# Tuning a nanobody against a Paracoccus SecDF domain protein

The target is the SecDF P1 head subdomain domain-containing protein from Paracoccus.

Target sequence: MSLIRPIIAGAMTLLALVSPAMAETLNLRVTGGQISDSGDTLNVELARQSQRDFATFTQLHVGQRMAIMLDDKVLISPMLRGPIFASSGQLSLPLLLSPEEVVALRDRLGSGKLFLRVTAPAQ

Starting nanobody, numbered sequentially along the chain: EVQLVESGGGLVQAGGFLRLSCELRGSTFSNYVMAWFRQAPGKEREFVAGMNTRTDYAEFVKGRFTISRDNAKSTVYLQMSSLKPEDTAIYFCARSVTNFPNSDEIYYKYWGRGTQVTVSS

Predicted complex (target, then binder):
């Protein structure tokens, strides 16, 4: 019956495609930063455009849970209750990294090539 | 070392009011998010209110509680009014490592020992 109706199978495939696994993504360009002495906090400075883009992105996704990621690792996943403004161009984020990973991250913060990725469900 | 010291808890009649205080010691008060959580017996700890420059409130307490801070005293306050018996809990002060609001307790690294609030009917 379902094989005779490939539309049903296609509809099931379309449901998987319509699944909100599709997320809106924003990349934040990091212009500098530092890791706290304890290694548990990442402080980043954002490029000015990224500061504006982050405020806009968080405003558009109020009422949803977003994730802020470093290299596909989720650093924090807050419920958005309003826009987030990077105070003085900075974000402070939790880290749970090994000492080796912290050393490697410090090198990258000085490189100018670090991005954070932000995701939230597509509207 | 960072320490959070709550005070101001106690026994109060329903409809009454109470002000909780939380002093941050051993660190600057800076841009960190400060928050109040509570835990009633047999329940999970839950977010009550938080702030840095913007305030956030849990839905169940909005309009009855006000969070505020005094940067010179490194102290955050929770002004509680129209208290109900269901507000009975241990109230914990917490500081996030983030500089933006969040309500998930897993993002709070520093916690006080709590202060008991008991609201009698």
């Amino acid at each position: 019956m379902s094989l005779i109706r490939p539309i049903i199978a296609g509809a099931m495939t379309l449901l998987a495609l319509v699944s909100p696994a599709m997320a809106e993504t924003l990349n934040l360009r990091v212009t500098g930063g530092q890791i706290s002495d304890s290694g548990d906090t990442l402080n980043v400075e954002l490029a000015r455009q990224s500061q504006r883009d982050f405020a806009t992105f968080t405003q558009l996704h109020v009422g949803q849970r977003m994730a802020i990621m470093l290299d596909d690792k989720v650093l924090i996943s807050p419920m958005l209750r309003g826009p987030i403004f990077a105070s003085s161009g900075q974000l402070s984020l939790p880290l749970l990294l090994s000492p080796e990973e912290v050393v490697a991250l410090r090198d990258r913060l000085g490189s100018g090539k670090l991005f954070l990725r932000v995701t939230a469900p597509a509207q | 070392e960072v320490q959070l010291v709550e005070s101001g808890g106690g026994l109060v009649q329903a409809g009454g009011f109470l002000r909780l205080s939380c002093e941050l010691r051993g660190s600057t008060f800076s841009n960190y998010v400060m928050a109040w959580f509570r835990q009633a017996p047999g329940k999970e700890r839950e977010f009550v209110a938080g702030m840095n420059t913007r305030t956030d409130y849990a839905e169940f307490v909005k309009g009855r509680f006000t969070i505020s801070r005094d940067n010179a005293k490194s102290t955050v306050y929770l002004q509680m009014s129209s208290l109900k018996p269901e507000d009975t809990a241990i109230y914990f002060c917490a500081r996030s490592v983030t500089n933006f609001p969040n309500s998930d307790e897993i993002y709070y690294k520093y916690w006080g020992r709590g202060t008991q609030v008991t609201v009698s009917s």

Every structure and every effect on binding described here is a computed prediction rather than a measurement.

## 1. p.Arg54Lys, p.Asn99Ser and p.Tyr107Val

This variant combines p.Arg54Lys in the nanobody's CDR2 loop with p.Asn99Ser and p.Tyr107Val in CDR3, and it is predicted to bind far more weakly than the starting design, our initial baseline.

In that baseline, binder Asn99 hydrogen-bonds to the backbone of target Gln90 and Ser92. Binder Tyr107 lies against target Ile76, Ser77 and Pro94 and bonds to the Ser77 backbone, while binder Arg54 only grazes the target. The variant cannot be placed reliably, so its contacts are unknown. Shortening two well-engaged CDR3 side chains is a plausible cause, but the effects of the three changes cannot be separated. None is kept.

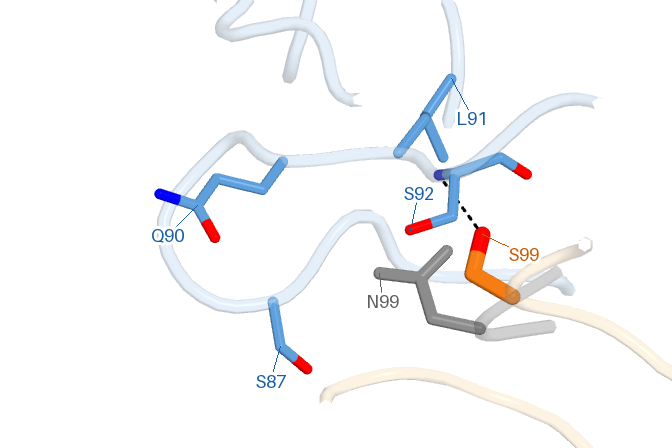
The p.Asn99Ser change, with the old side chain in gray, the new one in orange, and target Ser87, Gln90, Leu91 and Ser92 in blue. Here and below, any dashes link polar atoms that lie close in one sampled model; some don't hold up in repeat predictions, and the text doesn't count them.

## 2. p.Asp104Lys

On its own, p.Asp104Lys in CDR3 is expected to reduce affinity sharply. Binder Asp104 forms a salt bridge with Arg65, in a loop of the target. With lysine there, no dependable model of the complex emerges. The likely reason is electrostatic, since the change removes an attraction between opposite charges and brings a positive group toward the arginine. The baseline keeps its aspartate.

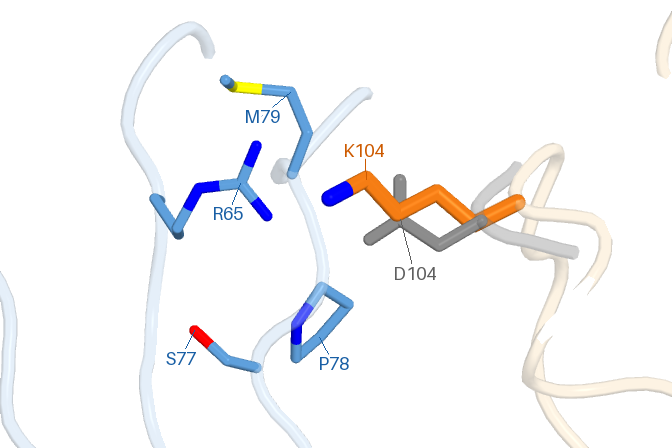
The p.Asp104Lys change beside target Arg65, Ser77, Pro78 and Met79.

## 3. p.Asn99Met

With p.Asn99Met in CDR3, predicted affinity falls steeply. Binder Asn99 rests along a target strand at Leu91 and Ser92 and bonds to the backbone of Gln90 and Ser92. An amide suits exposed backbone because it can both donate and accept hydrogen bonds.

Methionine is longer and largely nonpolar, and this variant finds no convincing position on the target. The strand seems to need a polar partner of the proper shape, which would also fit the earlier variant containing serine. Asparagine stays.

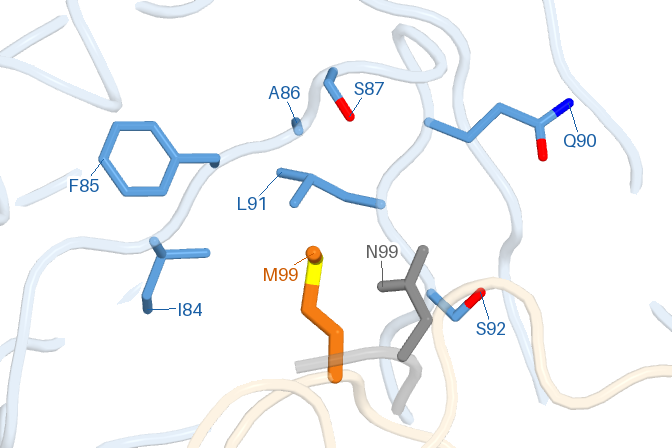
The p.Asn99Met change with target residues including Ile84, Gln90, Leu91 and Ser92.

## 4. p.Phe100Tyr

Adding a hydroxyl group through p.Phe100Tyr gives a variant predicted to bind far worse. Binder Phe100, in CDR3, nestles among target Ile76, Ile84, Leu91 and Leu93, a thoroughly hydrophobic group.

With tyrosine, the arrangement of the complex becomes uncertain. The hydroxyl probably lacks either room or a hydrogen-bond partner in this pocket, and burying an unpaired polar group is costly. The change is dropped.

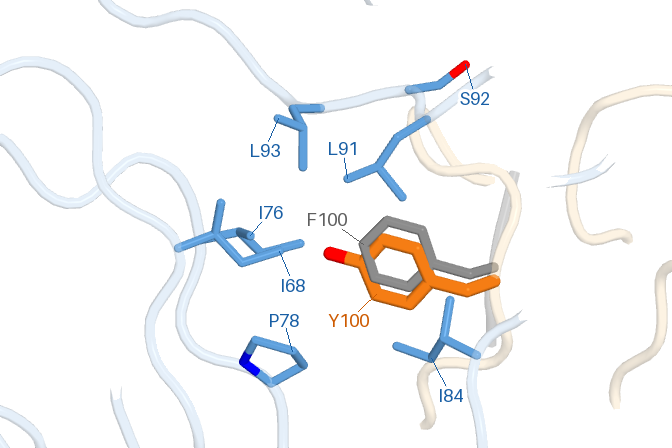
The p.Phe100Tyr change with target residues including Ile76, Ile84, Leu91 and Leu93.

## 5. p.Phe100Ile, p.Tyr107Met and p.Lys109Met

Three CDR3 changes, p.Phe100Ile, p.Tyr107Met and p.Lys109Met, together score far below the baseline in predicted binding. They remove the ring that occupies the hydrophobic pocket, the ring that lies against target Ile76 and Pro94, and the positive charge next to target Asp40.

No trustworthy structure shows what the replacements do. All are hydrophobic, which suggests that a greasy surface is no substitute for the original shapes and polar groups, although no single change can be blamed. The baseline is unchanged.

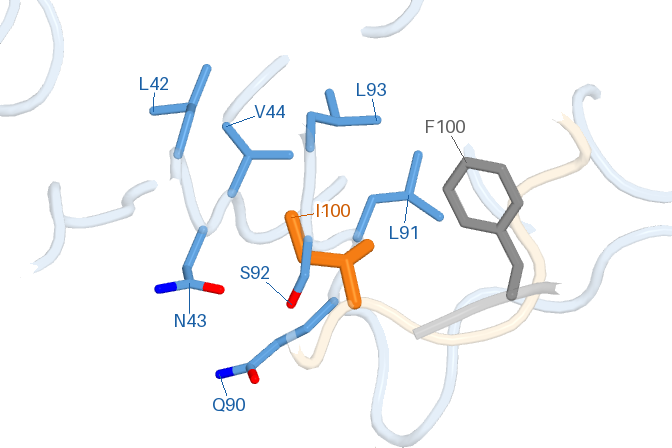
The p.Phe100Ile change, laid onto the baseline's pose, with target residues including Leu42, Val44, Leu91 and Leu93.

## 6. p.Thr98Lys

The CDR3 change p.Thr98Lys is expected to reduce affinity greatly. Binder Thr98 makes only glancing contact with target Ile76, Ser92 and Pro94, and the lysine variant has no well-defined placement, so the contacts do not explain the loss. One possibility is that a long, charged side chain disturbs the loop just ahead of binder Asn99 and Phe100. Threonine is retained.

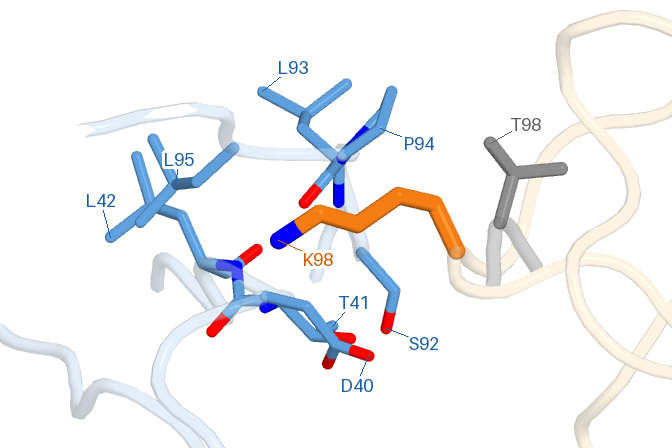
The p.Thr98Lys change, laid onto the baseline's pose, with target residues including Asp40, Thr41, Ser92 and Pro94.

## 7. p.Asp104Tyr

A nanobody carrying p.Asp104Tyr is predicted to bind much more weakly. In place of the aspartate's salt bridge, binder Tyr104 hydrogen-bonds to target Arg65 and leans against both that arginine and target Pro78.

These new contacts look reasonable, but tyrosine is neutral. Alongside the lysine result, this suggests that negative charge matters more at this CDR3 position than added contact surface. The tyrosine is not carried forward.

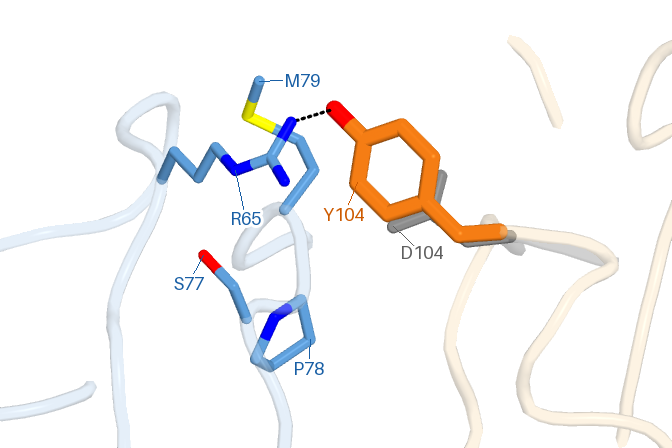
The p.Asp104Tyr change near target Arg65, Ser77, Pro78 and Met79.

## 8. p.Asp104Arg

When p.Asp104Arg is introduced, predicted affinity falls a long way. The acidic partner of target Arg65 becomes another arginine, and the variant has no reliable binding mode. Both lysine and arginine now give this result, as expected if like charges repel here. The starting design remains the baseline.

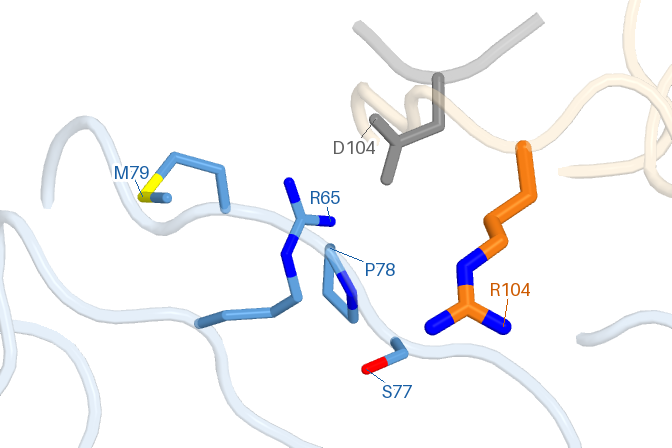
The p.Asp104Arg change alongside target Arg65, Ser77, Pro78 and Met79.

## 9. p.Thr55Ser, p.Val97Leu and p.Ser103Glu

Combining p.Thr55Ser in CDR2 with p.Val97Leu and p.Ser103Glu in CDR3 is expected to enhance affinity. Binder position 55 has no lasting contact with the target before or after, and binder Leu97 sits against target Pro94 as valine did. At binder position 103, serine's hydrogen bond to target Arg81 becomes a salt bridge from glutamate.

Elsewhere, binder Arg54 settles against target Gly82, and binder Lys109 gains a hydrogen bond to target Ser38. The new charge pair is an appealing explanation for the gain, but this variant does not isolate it. All three changes enter the new baseline.

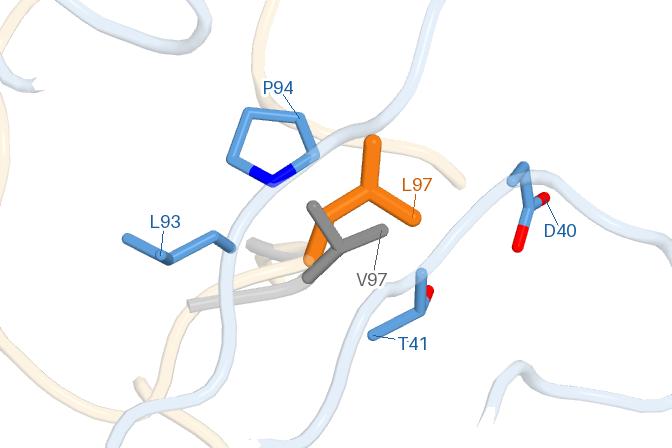
The p.Val97Leu change with target Asp40, Thr41, Leu93 and Pro94.

## 10. p.Asn102Val

With p.Asn102Val added in CDR3, the nanobody is predicted to bind more tightly. Binder Asn102 touches target Ile76, whereas valine meets target Pro78 instead.

Both of those target side chains are nonpolar, so neither offers an amide a hydrogen bond. A compact hydrocarbon against the proline ring is probably a better match, and it is easier to strip of water. Valine joins the baseline.

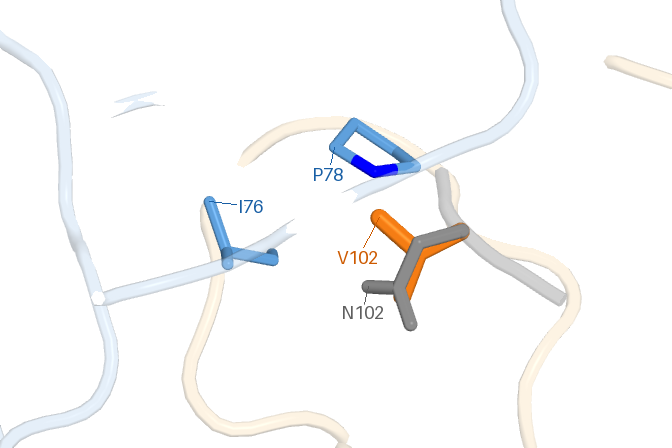
The p.Asn102Val change next to target Ile76 and Pro78.

## 11. p.Leu97Gly

The p.Leu97Gly variant scores below the baseline in predicted binding. Binder Leu97, in CDR3, rests on target Pro94, but glycine has no side chain and only brushes target Thr41, Ser92, Leu93 and Pro94.

The effect also reaches binder Tyr107, which loses its contact with target Pro94 and lies against target Ser77. Leucine may therefore both cover the proline and help position the tyrosine, and glycine's flexibility could add to the cost. Leucine is kept.

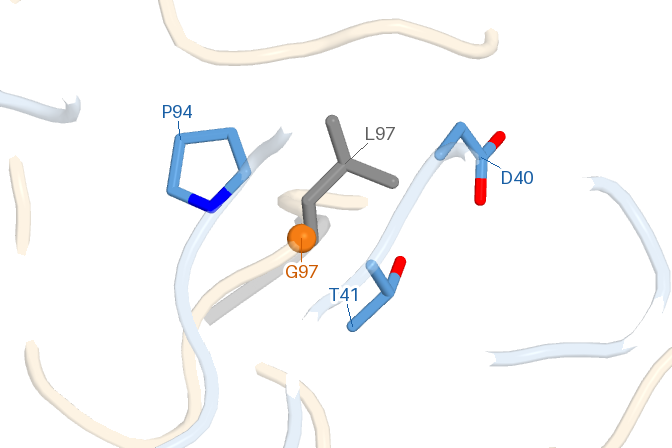
The p.Leu97Gly change with target Asp40, Thr41 and Pro94.

## 12. p.Tyr107Met

Made alone, the CDR3 change p.Tyr107Met is expected to reduce affinity severely. In the current baseline, binder Tyr107 spans target Ile76 and Pro94 and hydrogen-bonds to the backbone of target Ser77. Methionine preserves only the contact with Ile76.

A flexible, nonpolar chain apparently cannot replace a residue that supplies both a broad ring and a hydrogen bond. The proline contact and the bond vanish together, so their separate worth is unclear. Tyrosine stays in the baseline.

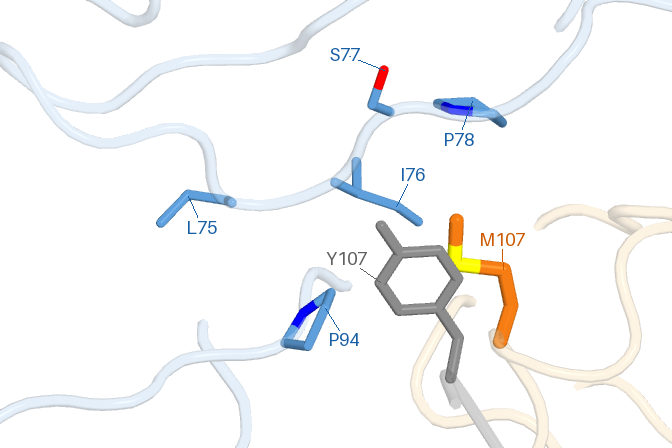
The p.Tyr107Met change among target Leu75, Ile76, Ser77, Pro78 and Pro94.

## 13. p.Leu97Gly, p.Phe100Tyr and p.Tyr107Trp

This variant brings together p.Leu97Gly, p.Phe100Tyr and p.Tyr107Trp, all in CDR3, and is predicted to bind far worse. It alters the binder's contacts with both target Pro94 and the hydrophobic pocket, and its position on the target cannot be established.

The glycine and tyrosine changes each lower predicted affinity when made alone, so they may be enough to account for this result. It says little about whether tryptophan could serve at binder position 107. None of the three is adopted.

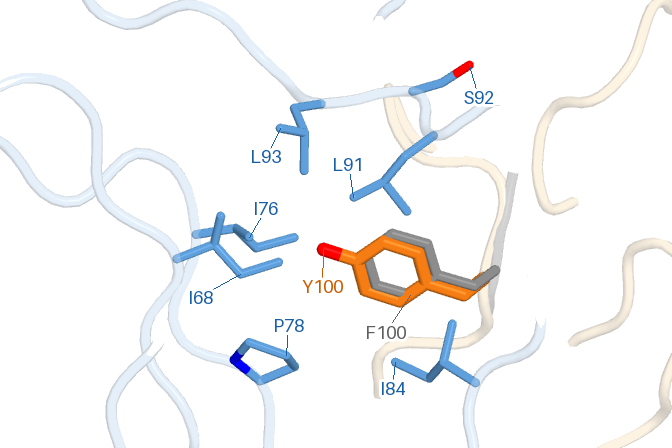
The p.Phe100Tyr change in this variant, with target residues including Ile68, Ile76, Ile84, Leu91 and Leu93.

## 14. p.Lys109Leu

After p.Lys109Leu, near the end of CDR3, predicted affinity falls. In the current baseline, binder Lys109 lies against target Asp40 and forms a salt bridge with it. Leucine hardly reaches that loop residue and has no charge to offer it.

Losing the ion pair is the likely cause. The penalty is milder than for removing the acid at binder position 104, hinting that these salt bridges are not equally important. The baseline retains lysine.

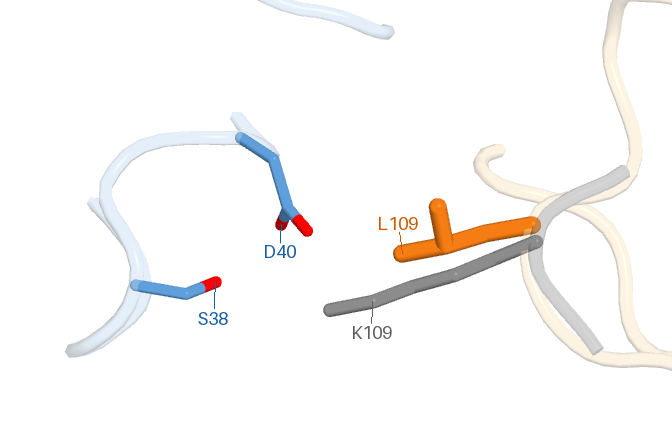
The p.Lys109Leu change beside target Ser38 and Asp40.

## 15. p.Asp104Glu

Lengthening a CDR3 side chain by one carbon, p.Asp104Glu gives a variant predicted to bind better than the baseline. Binder Glu104 keeps the salt bridge with target Arg65, while also touching target Pro78 and hydrogen-bonding to the backbone of target Met79.

Tyrosine at this position also reaches the proline, yet its predicted affinity is far lower. Extra reach therefore seems to help when the negative charge is preserved, a reading that fits lysine and arginine too. Glutamate is carried forward.

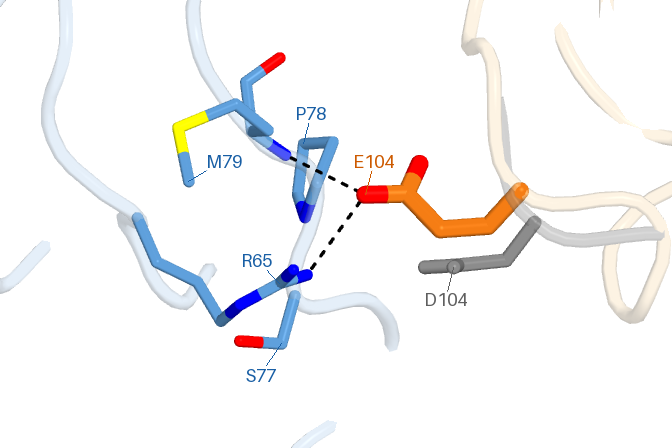
The p.Asp104Glu change with target Arg65, Ser77, Pro78 and Met79.

## The final design

The best design overall carries p.Thr55Ser, p.Val97Leu, p.Asn102Val, p.Ser103Glu and p.Asp104Glu. It is predicted to bind far more tightly than the starting nanobody, and its interface is modelled with confidence.

Final sequence: EVQLVESGGGLVQAGGFLRLSCELRGSTFSNYVMAWFRQAPGKEREFVAGMNTRSDYAEFVKGRFTISRDNAKSTVYLQMSSLKPEDTAIYFCARSLTNFPVEEEIYYKYWGRGTQVTVSS

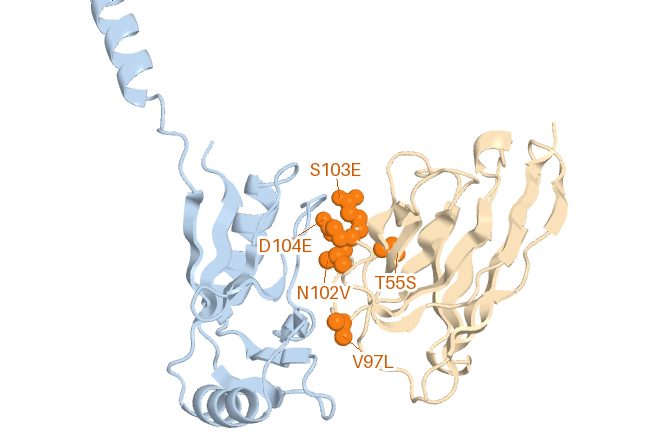
The whole final complex, with the target in pale blue, the binder in pale orange, and side chains that differ from the start as orange spheres.

## What this target wants from a binder

The predictions favor an interface carried almost entirely by CDR3, with CDR2 adding a contact between binder Arg54 and target Phe85. At its core, binder Phe100 fills the pocket formed by target Ile76, Ile84, Leu91 and Leu93, and binder Asn99 offers an amide to the backbone of target Gln90 and Ser92. Binder Tyr107 lies across target Ile76 and Pro94 while bonding to the backbone of target Ser77. Nonpolar side chains suit the nearby prolines, with binder Leu97 on target Pro94 and binder Val102 on target Pro78.

Around that core, the predictions favor complementary charges. Binder position 104 needs an acid facing target Arg65, preferably glutamate, and binder Lys109 pairs with target Asp40. Binder Glu103 pairs with target Arg81, although its benefit is seen only in combination with other changes.

On the binder, the predictions argue against a positive or neutral aromatic residue at 104, an added hydroxyl at 100, methionine at 99 or 107, and lysine at the lightly engaged position 98. Glycine at 97 and leucine at 109 carry smaller but clear predicted costs.